# A nanobody against an Nlp family transcriptional regulator

The target is an Nlp family transcriptional regulator from Magnetovibrionaceae, with this sequence: MAKQKDTHWWDVKAALGKKGISLSEVALRHGVSTAAIAKIKRVPNARLQSAIAEVLGAAPQDIWPSRYYVSSGRPVRPSTWLRKNNRTMRRAHVKKSEAA

The starting nanobody, numbered sequentially along its chain, is: QVQLVESGGSLVQPGGSLRLSCAASGRTSRIYIVGWFRQAPGKEREFVAAINLSSGSTNYADSAKGRFTLSRDNTKNTVYLQMNSLKPDDTAVYYCAATTINILTNDEELFNYWGQGTQVTVSS

A model of the two together, with the target as the first chain:
Amino acid sequence: MAKQKDTHWWDVKAALGKKGISLSEVALRHGVSTAAIAKIKRVPNARLQSAIAEVLGAAPQDIWPSRYYVSSGRPVRPSTWLRKNNRTMRRAHVKKSEAA
Amino acid sequence: QVQLVESGGSLVQPGGSLRLSCAASGRTSRIYIVGWFRQAPGKEREFVAAINLSSGSTNYADSAKGRFTLSRDNTKNTVYLQMNSLKPDDTAVYYCAATTINILTNDEELFNYWGQGTQVTVSS
């Protein structure tokens, strides 16, 4: 199979918008702050990724393939993912972003 | 700006096979996902299968797994649904759909473009 890219965060938000569901609504359903769910843009979180994927009728592995092992479908640990995918210092220094 | 045209629907006996085609035309460069949905008489439209055109990754409804296979020919902008071991319960109008959102979704609300449908009838 060809290497599959993660879905751009804008497309994730657009898809949620088409369903009439905001990031704050998903955050509320799962007892987290809007900032916590917005952090998924840059930092893996398997539980919250599954929450978003369920709303979108998709597997989280199909939205963020880089964040899951291909053979097992298990989530890559955030620290491992950040190290492997951070080839620039700007990514390494990015702090949590404000919720959308 | 994107047109989808299904073909290949027909009458077939139980246990038979059919191949459906979905040909895309127009501004197809932004189409990421092509899916198939079906609607039987008196029922709601339901997801059958979807394919990511760039990666080839597929998602199948449980009712399709093991019997239906998606494939693509990107040079012809065409997606094929090979349907084997057909059953009367597969009788439906089959719709091709496409989305500009790069999410391999089973949710029809996320599909932007729809074909007119092709009838598949499985009866003895």

All structures and outcomes here are computed predictions, and none is confirmed by experiment.

## CDR3 and the helical surface

What happens when the nanobody has valine in place of Ile101 and alanine in place of Leu104? The variant is far inferior by the score to its parent, the best design so far. Ile101 rests against the target's Ala15 and Leu104 against its Asp62, but with both shortened, no reliable complex emerges. These CDR3 side chains may need their length to reach the surface.

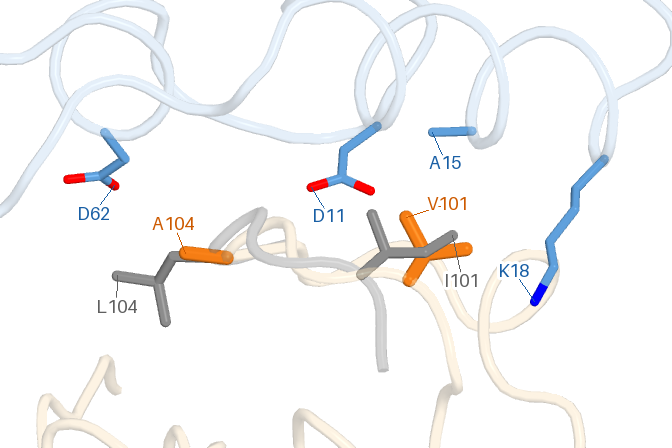
Valine in place of Ile101 and alanine in place of Leu104 near the target's Ala15 and Asp62, with old side chains gray, new ones orange and target residues blue. Each close-up shows one of several predicted models, with close polar atoms joined by dashes; some don't hold up in repeat predictions, and the text doesn't count them.

How about glycine in place of Ser55, in CDR2, with valine in place of Thr105, in CDR3? Predicted binding is much worse, and the nanobody's position becomes uncertain. In the parent, Ser55 touches the target's Gln4, and Thr105 forms a hydrogen bond to the backbone of its Leu56. Glycine removes the first side chain, while valine keeps threonine's shape without its hydroxyl. Either loss could matter.

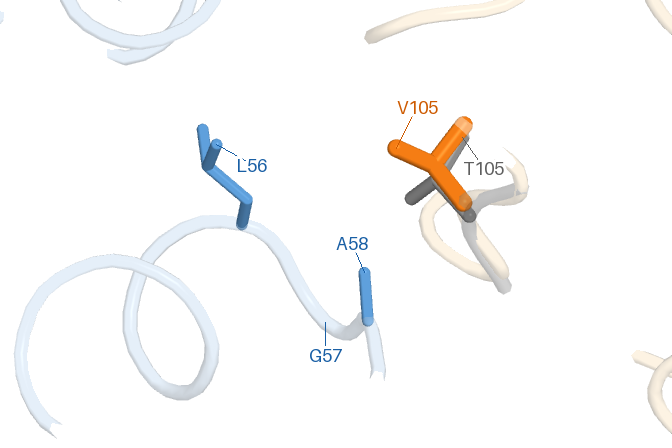
Valine in place of Thr105, beside the target's Leu56, Gly57 and Ala58.

Suppose the mutations are threonine in place of Ser55 and glycine in place of Leu104: what follows? This variant is far inferior by the score, with no dependable pose. Threonine adds a methyl group near the target's Gln4, and glycine removes the side chain that meets its Asp62. Both variants that shorten Leu104 fare badly, which suggests that its bulk is useful.

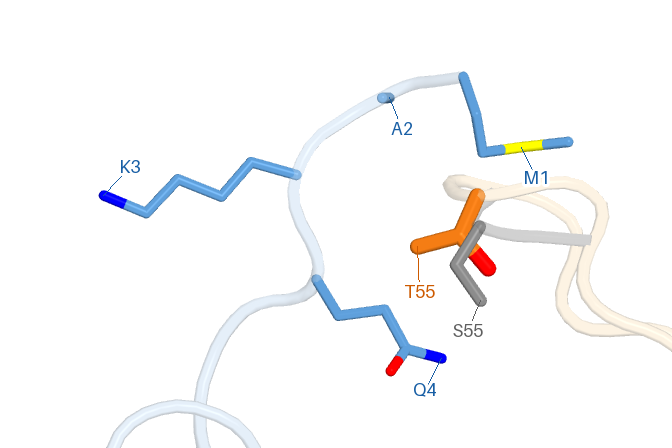
Threonine in place of Ser55, near the target's residues Met1 to Gln4.

What does tyrosine in place of Ile103 do alongside tyrosine in place of Leu110? The pair is predicted to bind much worse. The parent's Ile103 lies against the target's Thr7 and Ile63, and Leu110 covers the target's Ala15, Lys18 and Leu56. The variant has no trustworthy placement, perhaps because rigid rings with polar tips fit poorly where smaller aliphatic groups sit.

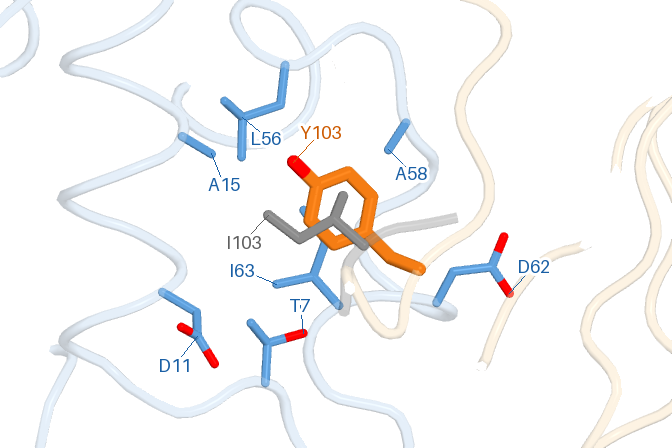
Tyrosine in place of Ile103, with the target's Thr7, Leu56 and Ile63 among its neighbours.

What about proline in place of Asn102 and lysine in place of Leu110? By the score the variant is far inferior, and its pose is unresolved. Asn102 uses its backbone to hydrogen-bond with the target's Thr7, and proline both restricts the backbone and lacks an amide hydrogen. Lysine brings positive charge near the target's Lys18 and Lys19. Either change could unsettle the loop.

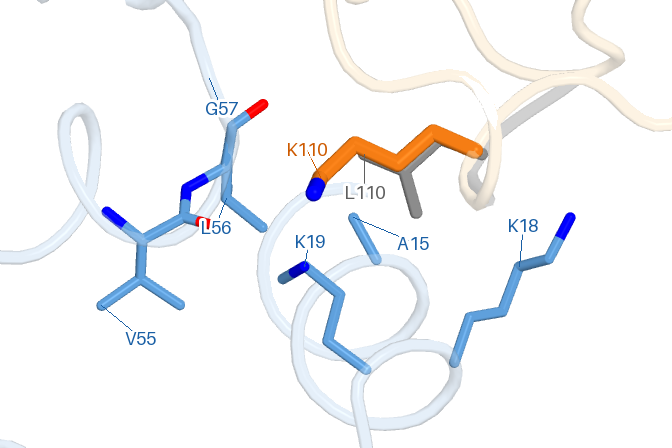
Lysine in place of Leu110, overlaid on the parent's pose near the target's Ala15, Lys18 and Lys19.

## CDR2, CDR3 and the target's N-terminal end

How does the nanobody respond to threonine in place of Ser57 and leucine in place of Ile101? It is predicted to bind better, and this variant becomes the parent. Ser57 has no consistent partner, whereas Thr57 hydrogen-bonds to the target's Gln4, possibly because its branched side chain holds the hydroxyl in position. Leu101 keeps the contact with the target's Ala15, and the nanobody's Ile103 trades the target's Ile63 for its Leu56. The new bond is a plausible source of the gain, though either mutation may contribute.

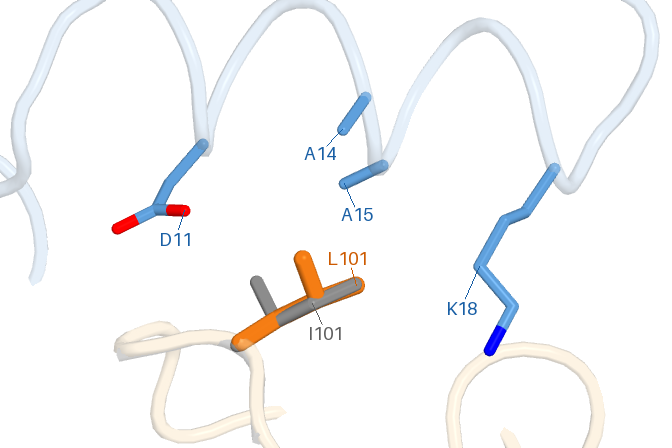
Leucine in place of Ile101, facing the target's Asp11, Ala14, Ala15 and Lys18.

Where do lysine in place of Asn102 and isoleucine in place of Thr105 lead? The variant is far inferior to the new parent by the score and has no convincing pose. Lysine could in principle keep Asn102's backbone bond to the target's Thr7, but isoleucine cannot supply Thr105's hydroxyl for the target's Leu56. As with valine, the missing hydroxyl is a reasonable suspect.

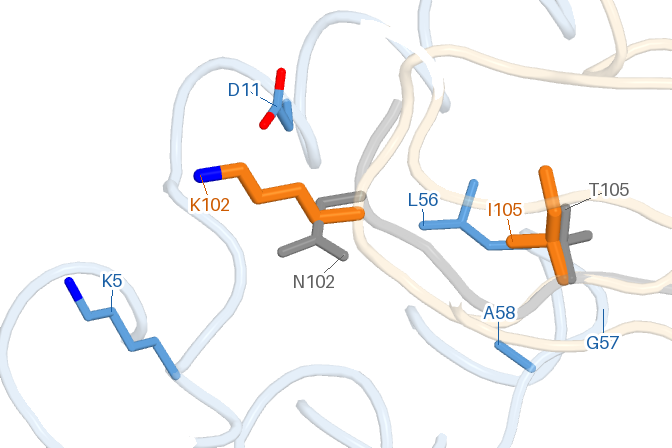
Lysine in place of Asn102 and isoleucine in place of Thr105, overlaid on the parent's pose near the target's Lys5, Asp11 and Leu56.

What comes of asparagine in place of Ser54, in CDR2, with leucine in place of Thr99, in CDR3? Predicted binding is much worse, and no reliable arrangement appears. Ser54 only grazes the target's Met1 and Ala2, and Thr99 has no regular partner, so the contacts do not explain this result.

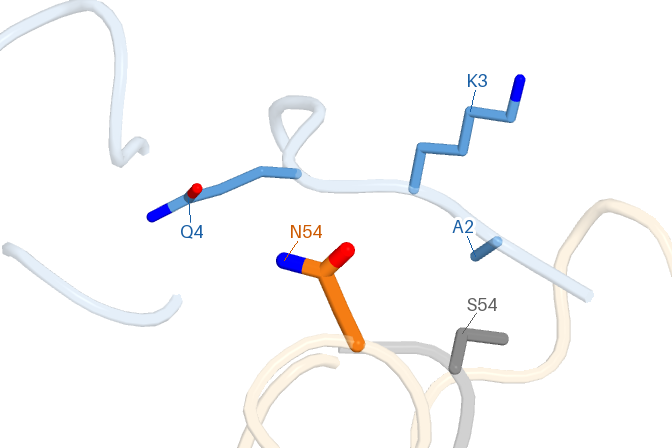
Asparagine in place of Ser54, near the target's Ala2, Lys3 and Gln4.

And isoleucine in place of Ser55, paired with glycine in place of Leu104? The score marks this variant as far inferior, with an uncertain pose. In this parent, Ser55 both touches and hydrogen-bonds to the target's Gln4, and isoleucine's side chain cannot make that bond. Glycine again removes the packing against the target's Asp62, so the two effects cannot be separated.

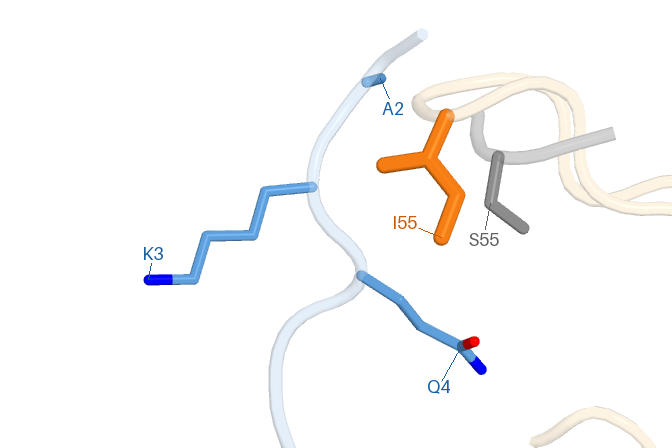
Isoleucine in place of Ser55, next to the target's Ala2, Lys3 and Gln4.

## The middle of CDR3

What is the effect of tyrosine in place of Thr105 and leucine in place of Asn106? The variant is predicted to bind much worse and cannot be placed with confidence. In the parent these neighbours hydrogen-bond to the target's main chain, Thr105 at Leu56 and Asn106, through its own backbone, at Gly57. Tyrosine has a hydroxyl, but probably holds it too far out for such a close approach.

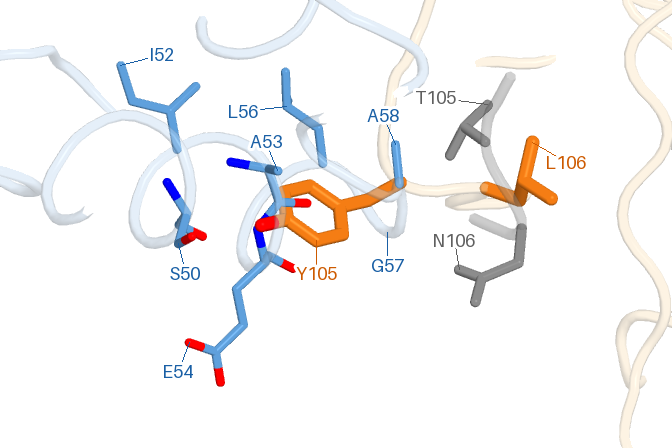
Tyrosine in place of Thr105 and leucine in place of Asn106, overlaid on the parent's pose near the target's Leu56 and Gly57.

How do methionine in place of Ile103 and alanine in place of Asn106 fare? They are far inferior by the score. Met103 keeps isoleucine's contacts with the target's Thr7, Val12 and Leu56 and also reaches its Ile63. Ala106 retains the backbone bond to the target's Gly57 but no longer packs against it. Elsewhere, Ser55 loses its bond to the target's Gln4, and Leu101 shifts from the target's Ala15 to its Asp11. An extra contact at one position can come with losses at others.

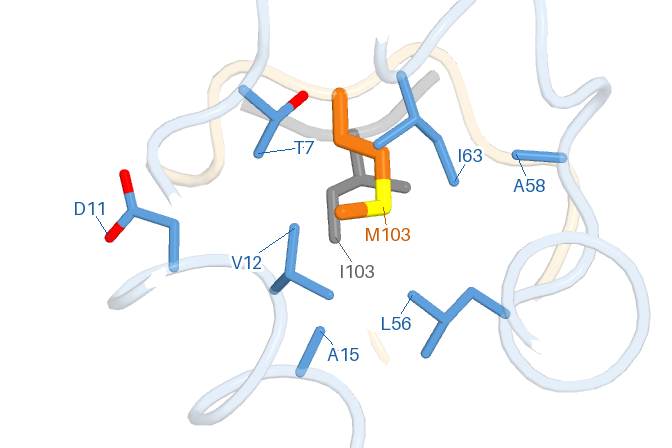
Methionine in place of Ile103, among the target's Thr7, Val12, Leu56 and Ile63.

What if the nanobody carries arginine in place of Thr57 and tryptophan in place of Ile103? Predicted binding is much worse, with no credible pose. Arginine replaces the short hydrogen-bonding partner of the target's Gln4 with a long, charged one. Tryptophan may be too large for the space by the target's Thr7, Val12 and Leu56, in keeping with the tyrosine variant.

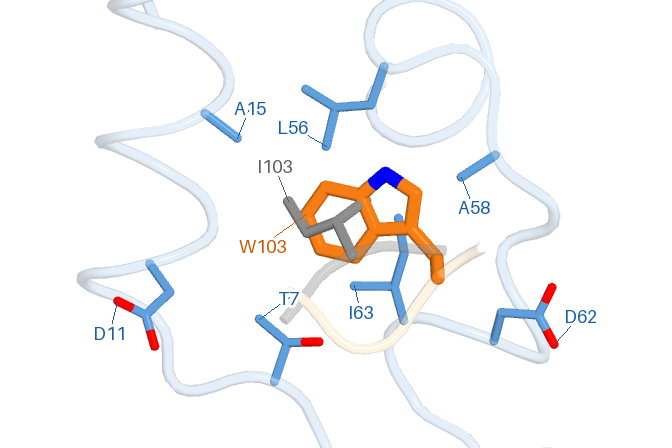
Tryptophan in place of Ile103, near the target's Thr7, Leu56 and Ile63.

What changes with methionine in place of Leu104 and glutamine in place of Asp107? This variant is inferior by the score. Met104 only brushes the target's Gly57, Ala58 and Asp62, where leucine sits firmly on Asp62. Gln107 exchanges a salt bridge with the target's Lys19 for a hydrogen bond and leans on its Leu56 and Gly57. The nanobody's Glu109 gains packing on Lys19, but Ser55 loses its bond to the target's Gln4 and Ile103 leaves the target's Leu56. The lost charge and looser packing may both count.

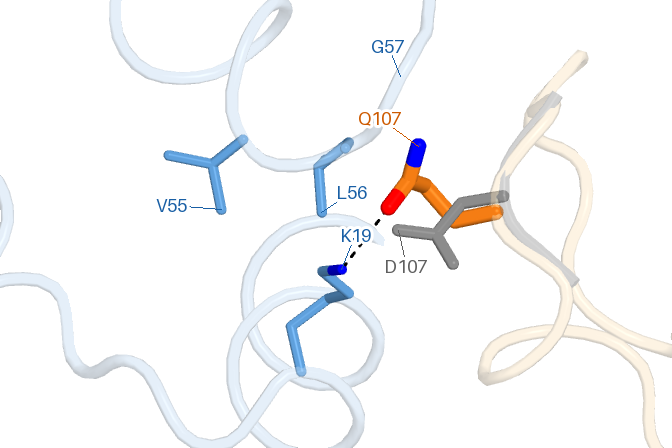
Glutamine in place of Asp107, beside the target's Lys19, Leu56 and Gly57.

## Around the rim of the interface

What results from lysine in place of Tyr32, in CDR1, and tyrosine in place of Phe111, in CDR3? The variant is superior by the score and takes over as the parent. Neither position touches the target consistently, before or after. The only new contact is Glu109 packing against the target's Lys19. An indirect effect on loop shape is possible, but the contacts leave the gain largely unexplained.

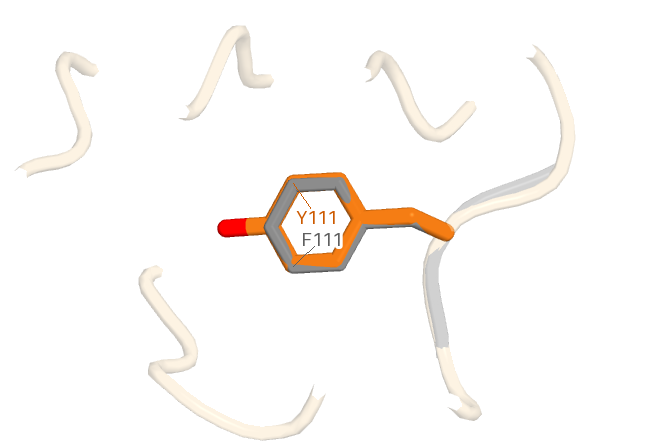
Tyrosine in place of Phe111, with no target residue near enough to be drawn.

How does serine in place of Thr57 work with methionine in place of Ile103? The combination is predicted to bind worse. Ser57 gives up threonine's hydrogen bond and packing with the target's Gln4. Met103 keeps the target's Thr7 and Leu56 but swaps its Val12 for Ile63, while Glu109 stops packing on the target's Lys19. Leu101 loses the target's Ala15, as it does in the other Met103 variant, hinting that methionine shifts the loop.

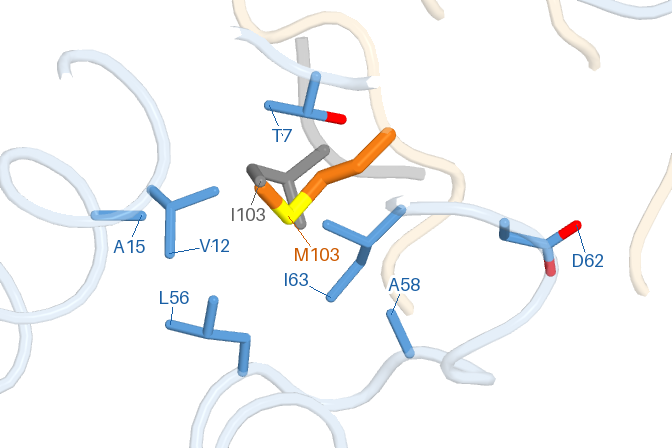
Methionine in place of Ile103, with the target's Thr7, Val12, Leu56 and Ile63.

What about leucine in place of Thr99 and glutamate in place of Asn112, at opposite ends of CDR3? Predicted binding is better, and both mutations pass into the parent. Asn112 only skims the target's Lys18, whereas Glu112 forms a salt bridge with it, and Leu99 now touches that lysine lightly. Leu101 gains the target's Ala14 and Ile103 its Ala15, although Leu110 loses its Leu56. The charge pair is the likeliest explanation. Leu99 also appears in the much poorer Asn54 variant, which casts suspicion on that asparagine, though the parents differ.

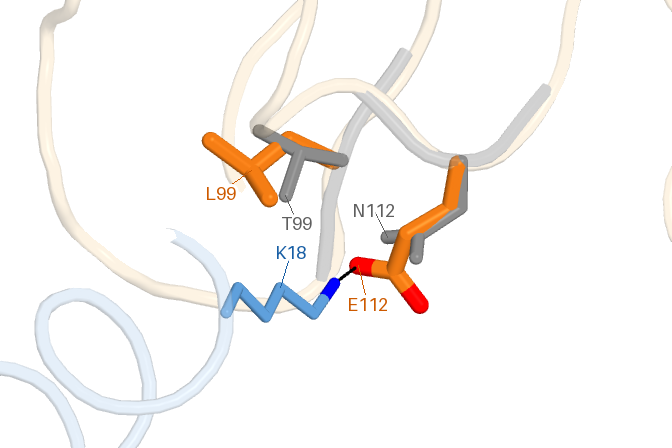
Glutamate in place of Asn112 and leucine in place of Thr99, near the target's Lys18.

What happens with alanine in place of Thr57 and phenylalanine in place of Leu101? The variant is inferior by the score, so the parent stays. Ala57 cannot make threonine's bond and hardly reaches the target's Gln4. Leu101 spans the target's Asp11, Ala14 and Ala15, while Phe101 lies on its Ala14 and Lys18. Asn102 also loses a backbone bond to the target's Asp11, and Ile103 its contact with the target's Ala15, suggesting that the ring displaces this stretch of CDR3.

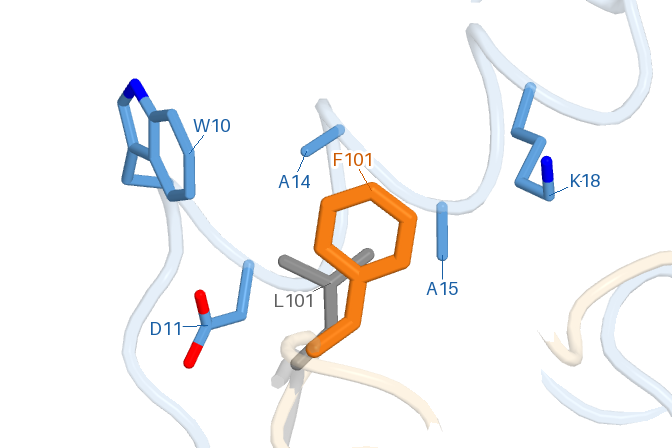
Phenylalanine in place of Leu101, by the target's Asp11, Ala14, Ala15 and Lys18.

## What this target wants from a binder

The best design carries Lys32, Thr57, Leu99, Leu101, Tyr111 and Glu112. It is far superior to the start by the score, and its interface is predicted with confidence. Its sequence is: QVQLVESGGSLVQPGGSLRLSCAASGRTSRIKIVGWFRQAPGKEREFVAAINLSSGTTNYADSAKGRFTLSRDNTKNTVYLQMNSLKPDDTAVYYCAALTLNILTNDEELYEYWGQGTQVTVSS

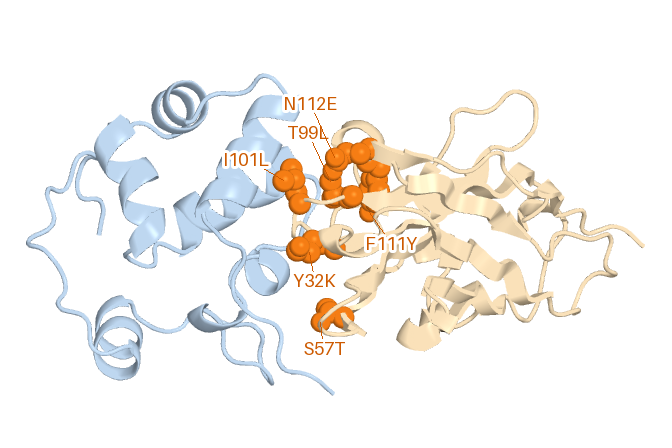
The whole final complex, with the target pale blue, the nanobody pale orange and the side chains that differ from the start as orange spheres.

Because the mutations come in pairs, each preference is an inference. The predictions favor medium-sized aliphatic side chains in CDR3: Leu101 on the target's Asp11, Ala14 and Ala15, Ile103 on its Val12, Ala15 and Leu56, Leu104 on its Asp62, and Leu110 on its Ala15, Lys18 and Lys19. They also favor acidic partners for those lysines, with the nanobody's Asp107 and Glu109 at Lys19 and its Glu112 at Lys18.

Small polar residues complete the modelled fit. The nanobody's Ser55 and Thr57 meet the target's Gln4, Asn102 bonds through its backbone to the target's Thr7 and Asp11, and Thr105 and Asn106 hold the target's backbone at Leu56 and Gly57.

The predictions disfavor aromatic rings at nanobody positions 101, 103 and 110, methionine at 103, a shortened side chain at 104, replacements for Ser55, Thr57 or Thr105, and the removal of negative charge or addition of positive charge beside the target's Lys18 and Lys19.